# Designing a minibinder against a Deinococcus Fe-S cluster assembly protein

The target was a SUF system NifU family Fe-S cluster assembly protein from Deinococcus, or possibly one domain of it: MLPESLAREIIASHQQRPRNVGPQPQAAHAERANPGCGDQVEVWAGQDGERLKLSFSGKGCAISQASASLMTVLLSGKTPQEAQVLAGQFRAMVLGEAAPAPELGDLAALSGVSRLLSRRRCALLAWDALEDALQQA

The starting design was a helical minibinder of 92 residues: NKLEEEEKLVKELEEMISAVRELRDLFKKTGSRKEVLELFKKLLTGENGLYFMSAESQFKNHPDLDVSFFENEIKDLEEELEIVKKRVERRR

Predicted starting complex, target first:
Amino acid sequence: MLPESLAREIIASHQQRPRNVGPQPQAAHAERANPGCGDQVEVWAGQDGERLKLSFSGKGCAISQASASLMTVLLSGKTPQEAQVLAGQFRAMVLGEAAPAPELGDLAALSGVSRLLSRRRCALLAWDALEDALQQA
Amino acid sequence: NKLEEEEKLVKELEEMISAVRELRDLFKKTGSRKEVLELFKKLLTGENGLYFMSAESQFKNHPDLDVSFFENEIKDLEEELEIVKKRVERRR
């Protein structure tokens, strides 16, 4: 598990300077929102050949926005099958079912705060939107 | 040691609940989002800073949230606290 100070820096960086922001014309896309708070993420699952090119937009807490940004960094350049494996590893980490897989890289920053139910919902929001978008492709 | 880790989590959850109640009570008293955000900022540098960073940004970025936001956060934290306390009691 990452030191808390490094986890804070990673989360703050992706919240303040999100990566891969914006819509992609003609890409499959989906939107999810958390009930009660209104956090919202939309994910575009573009492709270059067999490899994903992900982007997102959204509004909400630092965790939901950083998770979305980190997701687009990790999964862009992967095939959908590789992305499904990594998404499973991420969900297992967030649910406390497994230690962070090394392949998750900076997403390990989310492992500690996800022990709390409401922050777990924040962490998964973009990944649920991605799953919906991939089902449309 | 799992027992020691879970006893620490109990204490952290109790502290989070206490702080969120203070935020709720301040908002009920003043109606001031500015004052509530100022109190949030003090909590960011203390214990459980990642939780408060998340909650503060959520409150800040959704200006239509009212006191029920804090009541829902308290409810979620209290549910987690009850689960963890039961595990601690069973281990003793």
């Amino acid at each position: 598990m990452l030191p808390e100070s490094l986890a804070r820096e990673i989360i703050a960086s992706h919240q303040q300077r999100p990566r891969n922001v914006g819509p992609q014309p003609q890409a499959a896309h989906a939107e999810r929102a958390n009930p009660g708070c209104g956090d919202q993420v939309e994910v575009w699952a573009g492709q270059d050949g067999e490899r994903l090119k992900l982007s997102f937009s959204g509004k909400g807490c630092a965790i939901s926005q950083a998770s979305a940004s980190l997701m687009t960094v990790l999964l862009s350049g992967k095939t959908p099958q590789e992305a499904q494996v990594l998404a499973g590893q991420f969900r297992a980490m967030v649910l406390g079912e497994a230690a962070p897989a090394p392949e998750l890289g900076d997403l390990a920053a989310l492992s500690g705060v996800s022990r709390l139910l409401s922050r777990r919902r924040c962490a998964l929001l973009a990944w649920d939107a991605l799953e919906d978008a991939l089902q449309q492709a | 040691n799992k027992l020691e880790e879970e006893e620490k989590l109990v204490k952290e959850l109790e502290e989070m609940i206490s702080a969120v109640r203070e935020l709720r009570d301040l908002f009920k008293k003043t109606g001031s989002r500015k004052e509530v955000l100022e109190l949030f900022k003090k909590l960011l540098t203390g214990e459980n800073g990642l939780y408060f960073m998340s909650a503060e940004s959520q409150f800040k970025n959704h200006p239509d949230l009212d006191v029920s936001f804090f009541e829902n956060e308290i409810k979620d934290l209290e549910e987690e606290l009850e689960i963890v306390k039961k595990r601690v009691e069973r281990r003793r």

The site combined nonpolar target residues (Ile11, Ala62, Ile63, Leu116) with charged ones (Glu4, Arg8, Asp39, Arg115, Arg119). Binder helix 3 made most of the contacts, with helices 1, 2 and 4 also taking part. No binder was made or tested; all structures and outcomes were computed. Each trial altered the best design so far, called the template.

Trial 1. G49Q+E73Y replaced binder Gly49 in helix 3, whose backbone hydrogen-bonded to target Arg8, and Glu73 in helix 4, which bonded to target Ser118 and formed a salt bridge with Arg119. Together, the changes severely compromised predicted affinity. No reliable binding arrangement emerged. Crowding at position 49 or loss of the charge pair could have been responsible.

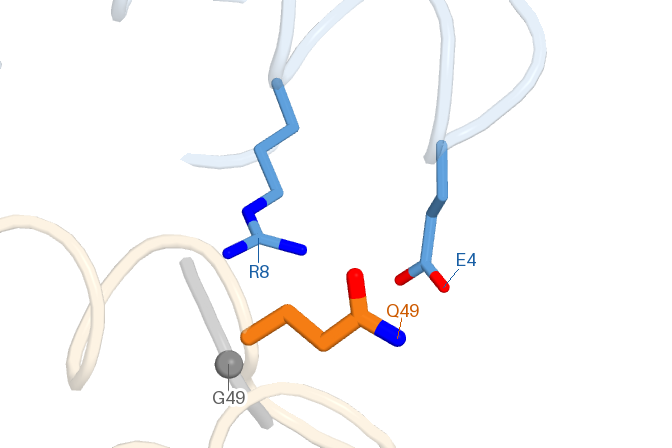
Binder change G49Q is shown near target Glu4 and Arg8, with the old side chain gray, the new one orange and target residues blue. Here and below, any dashes link polar atoms that lie close in one sampled model; some don't hold up in repeat predictions, and the text doesn't count them.

Trial 2. L50H+E80V altered binder Leu50 in helix 3, which rested against target Glu4 and Arg8, and Glu80 in helix 4, which grazed target Arg115 and Leu117. Predicted binding trailed far behind that of the template. The variant could not be placed confidently on the target, leaving no contacts to explain the loss.

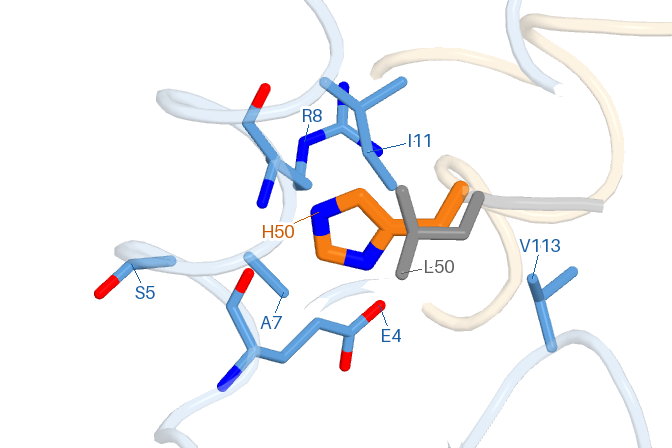
Binder change L50H, overlaid on the template's pose, is shown with target Glu4, Arg8, Ile11 and Val113.

Trial 3. Y51Q+Q58M changed helix 3, where binder Tyr51 lay against target Leu116 and Arg119, and binder Gln58 hydrogen-bonded to target Asp39 and Arg119. Modelled binding came out much weaker than for the template. Binder Gln51 bonded to the backbone of target Gly112 and Val113, while Met58 touched target Gly60 and Cys61. These contacts apparently could not replace the aromatic packing, the polar bonds from position 58, or both.

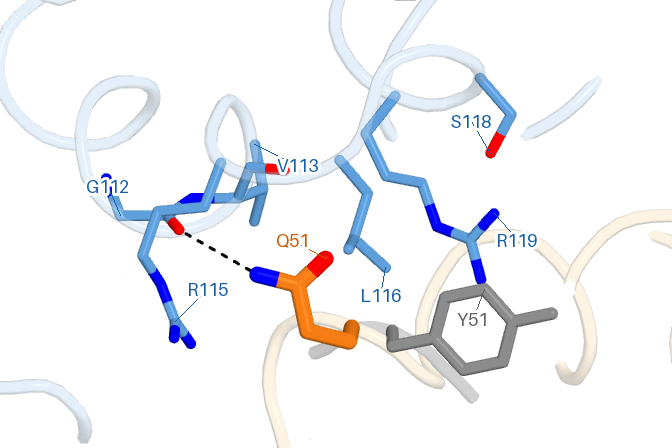
Binder change Y51Q is shown with target Gly112, Val113, Leu116 and Arg119.

Trial 4. Q58K+E80Q replaced binder Gln58, the partner of target Asp39 and Arg119, and binder Glu80, which scarcely reached the target. The pair improved predicted affinity, and the variant became the template. Binder Lys58 formed a salt bridge with target Asp39, and Gln80 hydrogen-bonded to the backbone of target Arg115 and Leu117. Either could have helped: lysine complements an acid, and an amide can donate hydrogen bonds that a charged glutamate cannot. Binder Leu50 also shifted its contacts toward target Ile63, Gly112 and Leu116.

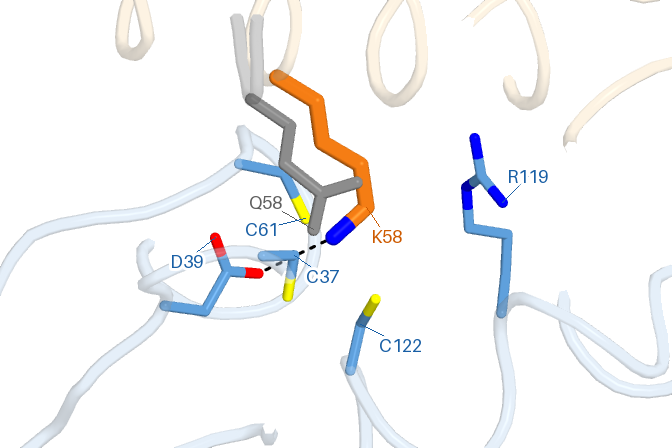
Binder change Q58K is shown with target Asp39, Cys61 and Arg119.

Trial 5. M53F+S57D changed helix 3 at binder Met53, which touched target Arg8, Ile11 and Ala12, and Ser57, which bonded to the backbone of target Ala62. Computed binding trailed that of the template. Binder Phe53 added contact with target Ala62, and Asp57 added a bond to target Gln15, but binder Leu50 and Ser54 lost contact with target Ile63. The larger side chains may have disturbed the seating of the helix.

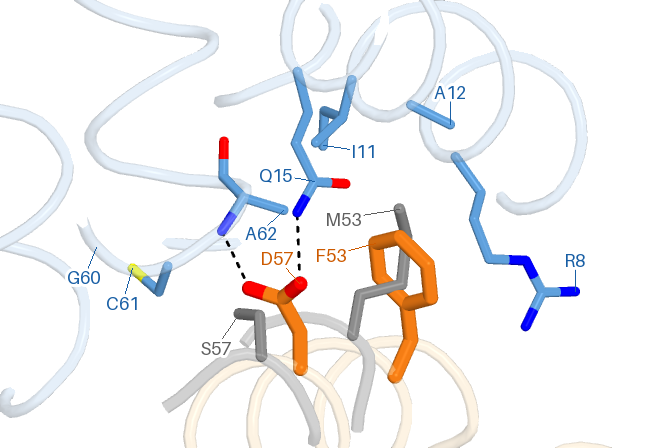
Binder changes M53F+S57D are shown with target Ile11, Gln15 and Ala62.

Trial 6. Q80Y replaced the binder amide that bonded to the backbone of target Arg115 and Leu117. Predicted binding came out far weaker than for the template. Binder Tyr80 still touched target Leu117 but made neither bond. Because this change stood alone, it suggested that a ring's packing was a poor substitute for glutamine's hydrogen bonds here.

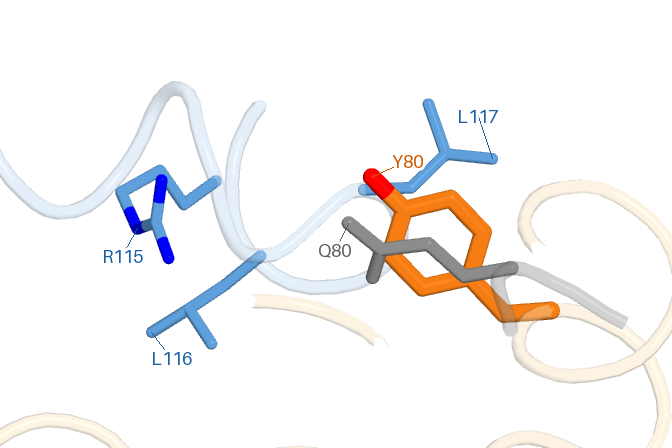
Binder change Q80Y is shown with target Arg115, Leu116 and Leu117.

Trial 7. N48H+Q80F altered binder Asn48, a loop residue just brushing target Glu4, and Gln80, with its bonds to the target backbone. These changes greatly compromised expected affinity. Binder His48 made no steady contact, and Phe80 lay against target Arg115 and Leu117 without hydrogen bonding. The parallel with trial 6 pointed to position 80, although His48 may have contributed.

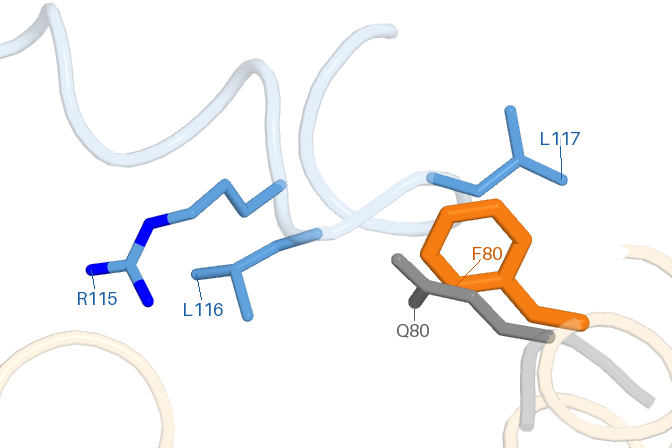
Binder change Q80F is shown with target Arg115, Leu116 and Leu117.

Trial 8. S57Y+K58M replaced binder Ser57, which sat against target Cys61 and Ala62, and Lys58, which paired with target Asp39. Modelled binding fell far short of the template's. Binder Tyr57 spread over target Gln15 and Gly60 through Ala62, while Met58 touched target Cys37 and Cys61. The salt bridge disappeared, as did bonds to the target backbone at Ala62 and Gly60. Trading these polar links for packing probably caused the loss.

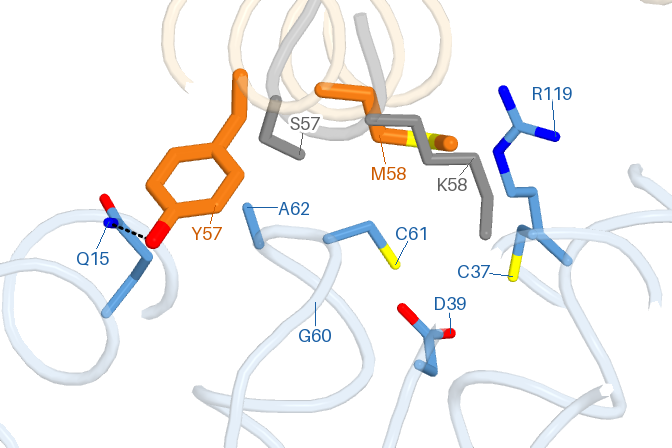
Binder changes S57Y+K58M are shown with target Gln15, Asp39, Cys61 and Ala62.

Trial 9. L44Q changed binder Leu44 in helix 2, whose backbone hydrogen-bonded to target Arg8. Predicted binding came out stronger than for the template, and the change was carried forward. Binder Gln44 only grazed target Arg8 in this model, so the contacts did not explain the gain.

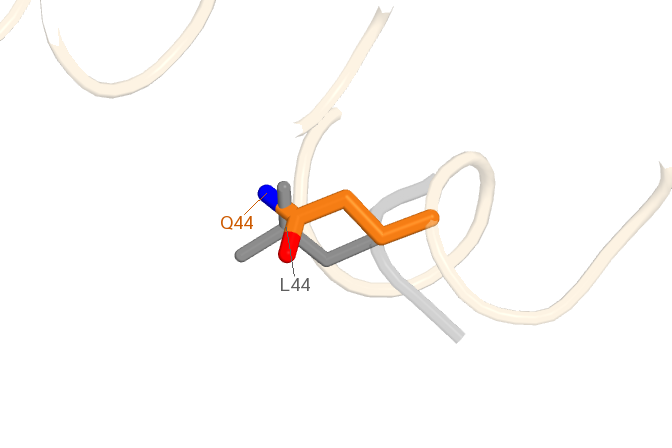
Binder change L44Q is shown with no target residue close enough to draw.

Trial 10. E73R reversed the charge of binder Glu73, the salt-bridge partner of target Arg119. On its own, the change severely compromised predicted affinity. No dependable pose was found. Replacing an attraction with two neighboring positive charges was the likely cause, and the result suggested that losing this acid had also mattered in trial 1.

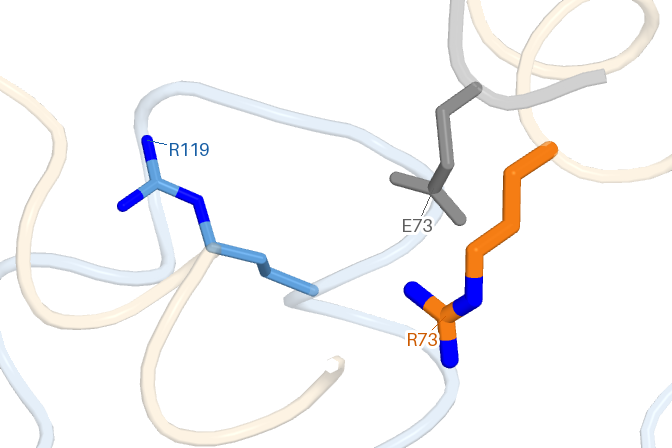
Binder change E73R is shown with target Arg119.

Trial 11. N48F+L50A altered binder Asn48, at the fringe of target Glu4 and Arg115, and Leu50, which now touched target Ile63, Gly112, Val113 and Leu116. Computed binding surpassed that of the template, and both changes were kept. Binder Phe48 hardly reached target Glu4, while Ala50 touched target Val113 and bonded through its backbone to target Glu4. A smaller side chain may have let helix 3 settle more comfortably, but neither change was tried alone.

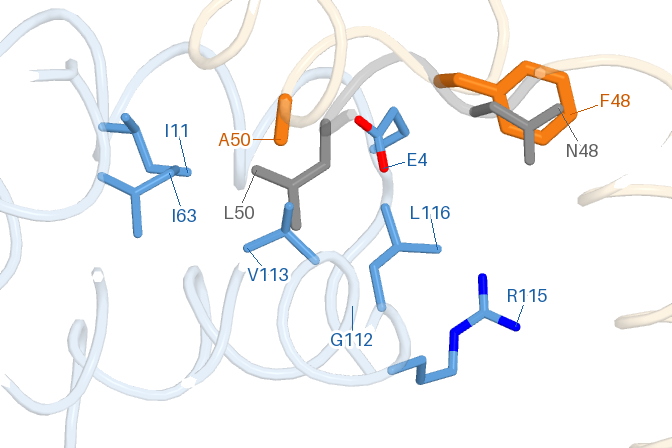
Binder changes N48F+L50A are shown with target Glu4, Ile63, Val113 and Leu116.

Trial 12. T45Q lengthened binder Thr45 in helix 2, which lightly touched target Arg8. Predicted binding came out about equal to that of the template, which was retained. Binder Gln45 made similarly faint contact, consistent with a position at the edge of the interface.

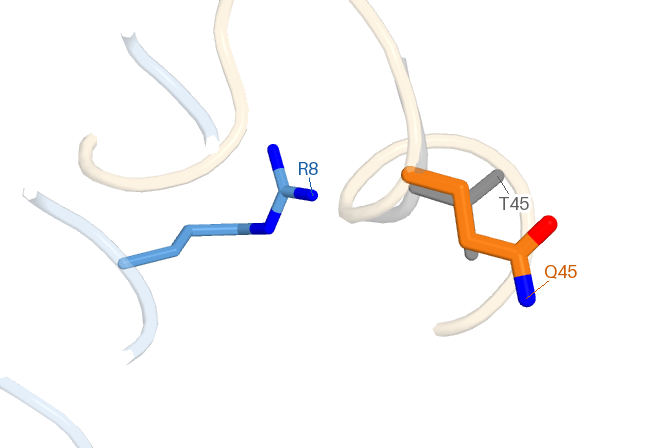
Binder change T45Q is shown with target Arg8.

Trial 13. A50Y put a ring in place of binder Ala50, which touched target Val113 and bonded through its backbone to target Glu4. The change sharply reduced modelled affinity. Binder Tyr50 reached target Ile11, Ile63, Gly112, Val113 and Leu116, but the backbone bond vanished and binder Lys58 lay near the like charge of target Arg119. Despite its wider contact, the ring probably wedged helix 3 out of position.

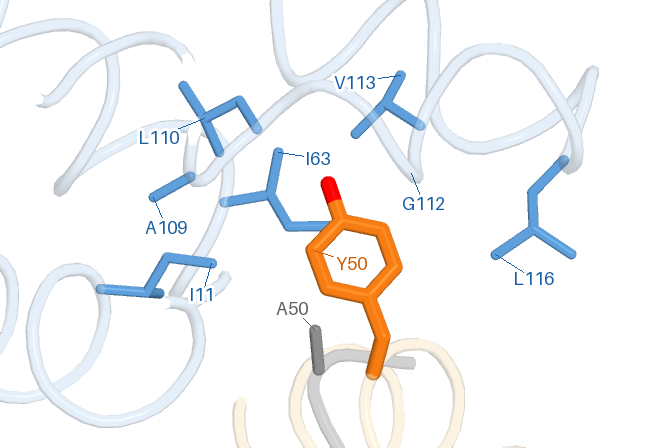
Binder change A50Y is shown with target Ile11, Ile63, Val113 and Leu116.

Trial 14. E12D+T45Q shortened binder Glu12 in helix 1, which formed a salt bridge with target Arg115, and again replaced Thr45 near target Arg8. Expected binding resembled that of the template, and neither change was kept. Binder Asp12 preserved the bridge and Gln45 remained peripheral, which probably explained the small difference.

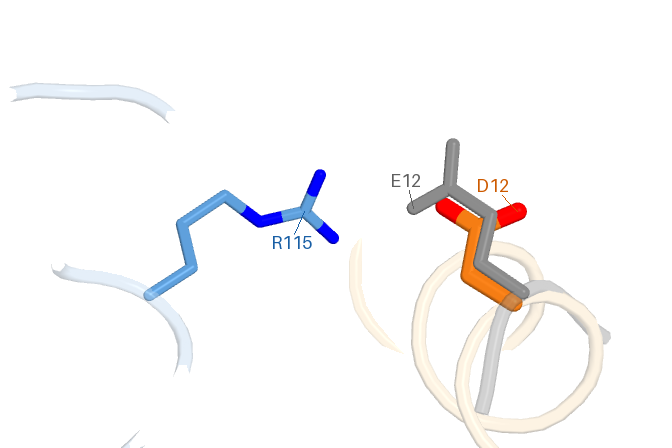
Binder change E12D is shown with target Arg115.

Trial 15. E12S+E73W replaced the binder acids that paired with target Arg115 and Arg119, respectively. Predicted binding came out far weaker than for the template. The complex could not be modelled with confidence. Neither new residue could form a salt bridge, and the earlier results at position 73 suggested that its replacement might suffice, leaving the effect of binder Ser12 unknown.

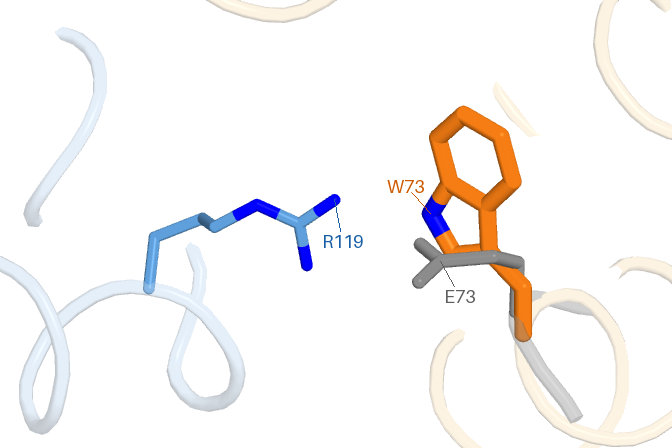
Binder change E73W, overlaid on the template's pose, is shown with target Arg119.

Trial 16. A50R+Q80E introduced charges at binder Ala50, beside target Glu4 and Val113, and Gln80, bonded to the backbone of target Arg115 and Leu117. The pair greatly compromised computed affinity. Binder Arg50 gained a salt bridge with target Glu4 and a bond to the backbone of target Ala109, but binder Glu80 merely touched target Arg115. Bulk at position 50, loss of the amide at 80, or both apparently outweighed the new bonds.

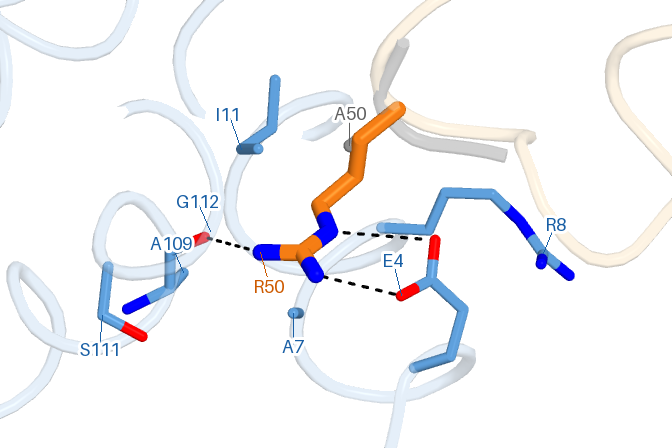
Binder change A50R is shown with target Glu4, Arg8, Ile11 and Ala109.

Trial 17. A50L+K58M restored leucine at binder position 50, beside target Val113, and replaced the lysine paired with target Asp39. Predicted binding lagged far behind that of the template. Binder Leu50 kept the backbone bond to target Glu4, while Met58 touched target Cys37, Cys61 and Arg119 without a salt bridge. Since earlier templates had accommodated leucine, the lost charge pair was a plausible cause, though it was not isolated.

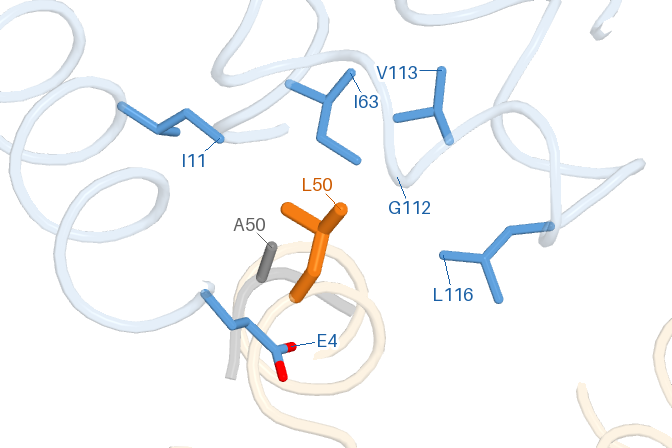
Binder change A50L is shown with target Glu4, Ile63 and Gly112.

Trial 18. E12D alone shortened the binder acid facing target Arg115. Predicted affinity was essentially conserved, and the template stayed unchanged. Binder Asp12 maintained the salt bridge, suggesting that the flexible arginine could meet an acid of either length.

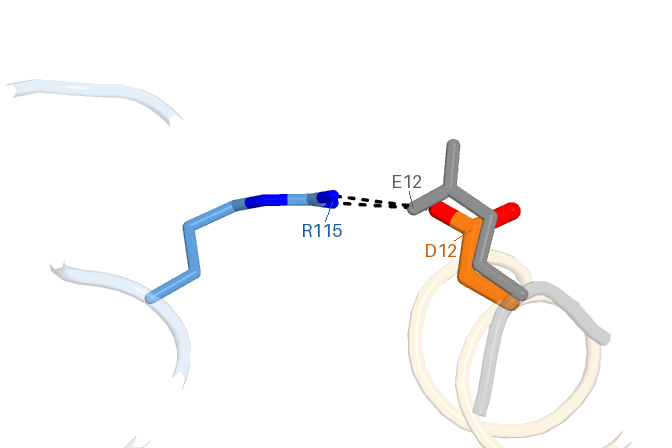
Binder change E12D is shown beside target Arg115.

The best design carried L44Q+N48F+L50A+Q58K+E80Q and was predicted to bind far better than the starting design, with a confidently modelled interface. Its sequence was: NKLEEEEKLVKELEEMISAVRELRDLFKKTGSRKEVLELFKKLQTGEFGAYFMSAESKFKNHPDLDVSFFENEIKDLEEQLEIVKKRVERRR

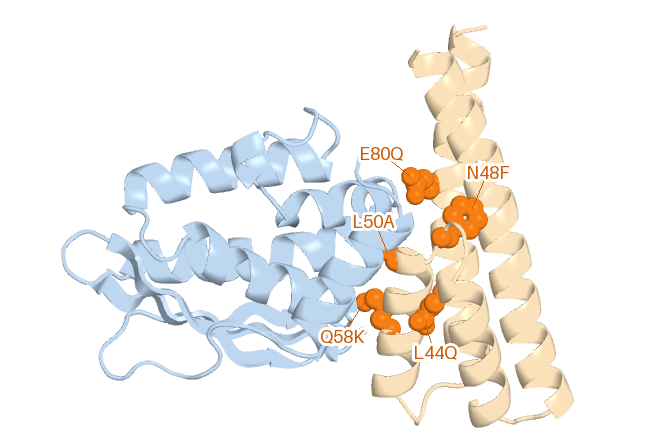
The whole final complex is shown with the target pale blue, the binder pale orange and side chains that differ from the start as orange spheres.

The predictions favored a binder that met this target's charges and exposed backbone with suitable polar partners. That meant lysine at binder position 58 for target Asp39, glutamate at 73 for target Arg119, and glutamine at 80 for the backbone of target Arg115 and Leu117. Single changes supported positions 73 and 80, whereas position 58 was only varied alongside others. Either acid served at binder position 12, opposite target Arg115.

Along helix 3, the favored binder had small residues at Gly49, Ala50, Ser54 and Ser57, with Tyr51 covering target Leu116 and Arg119, and Met53 covering target Ile11 and Ala62. Binder Gln44 was favored for unclear reasons, although its backbone bonded to target Arg8 in the final model, and the contribution of binder Phe48 remained unresolved. The predictions disfavored designs with tyrosine or arginine at 50, methionine at 58, arginine or an aromatic residue at 73, or a ring at 80. Extra packing repeatedly failed to compensate when a salt bridge or a backbone hydrogen bond was lost.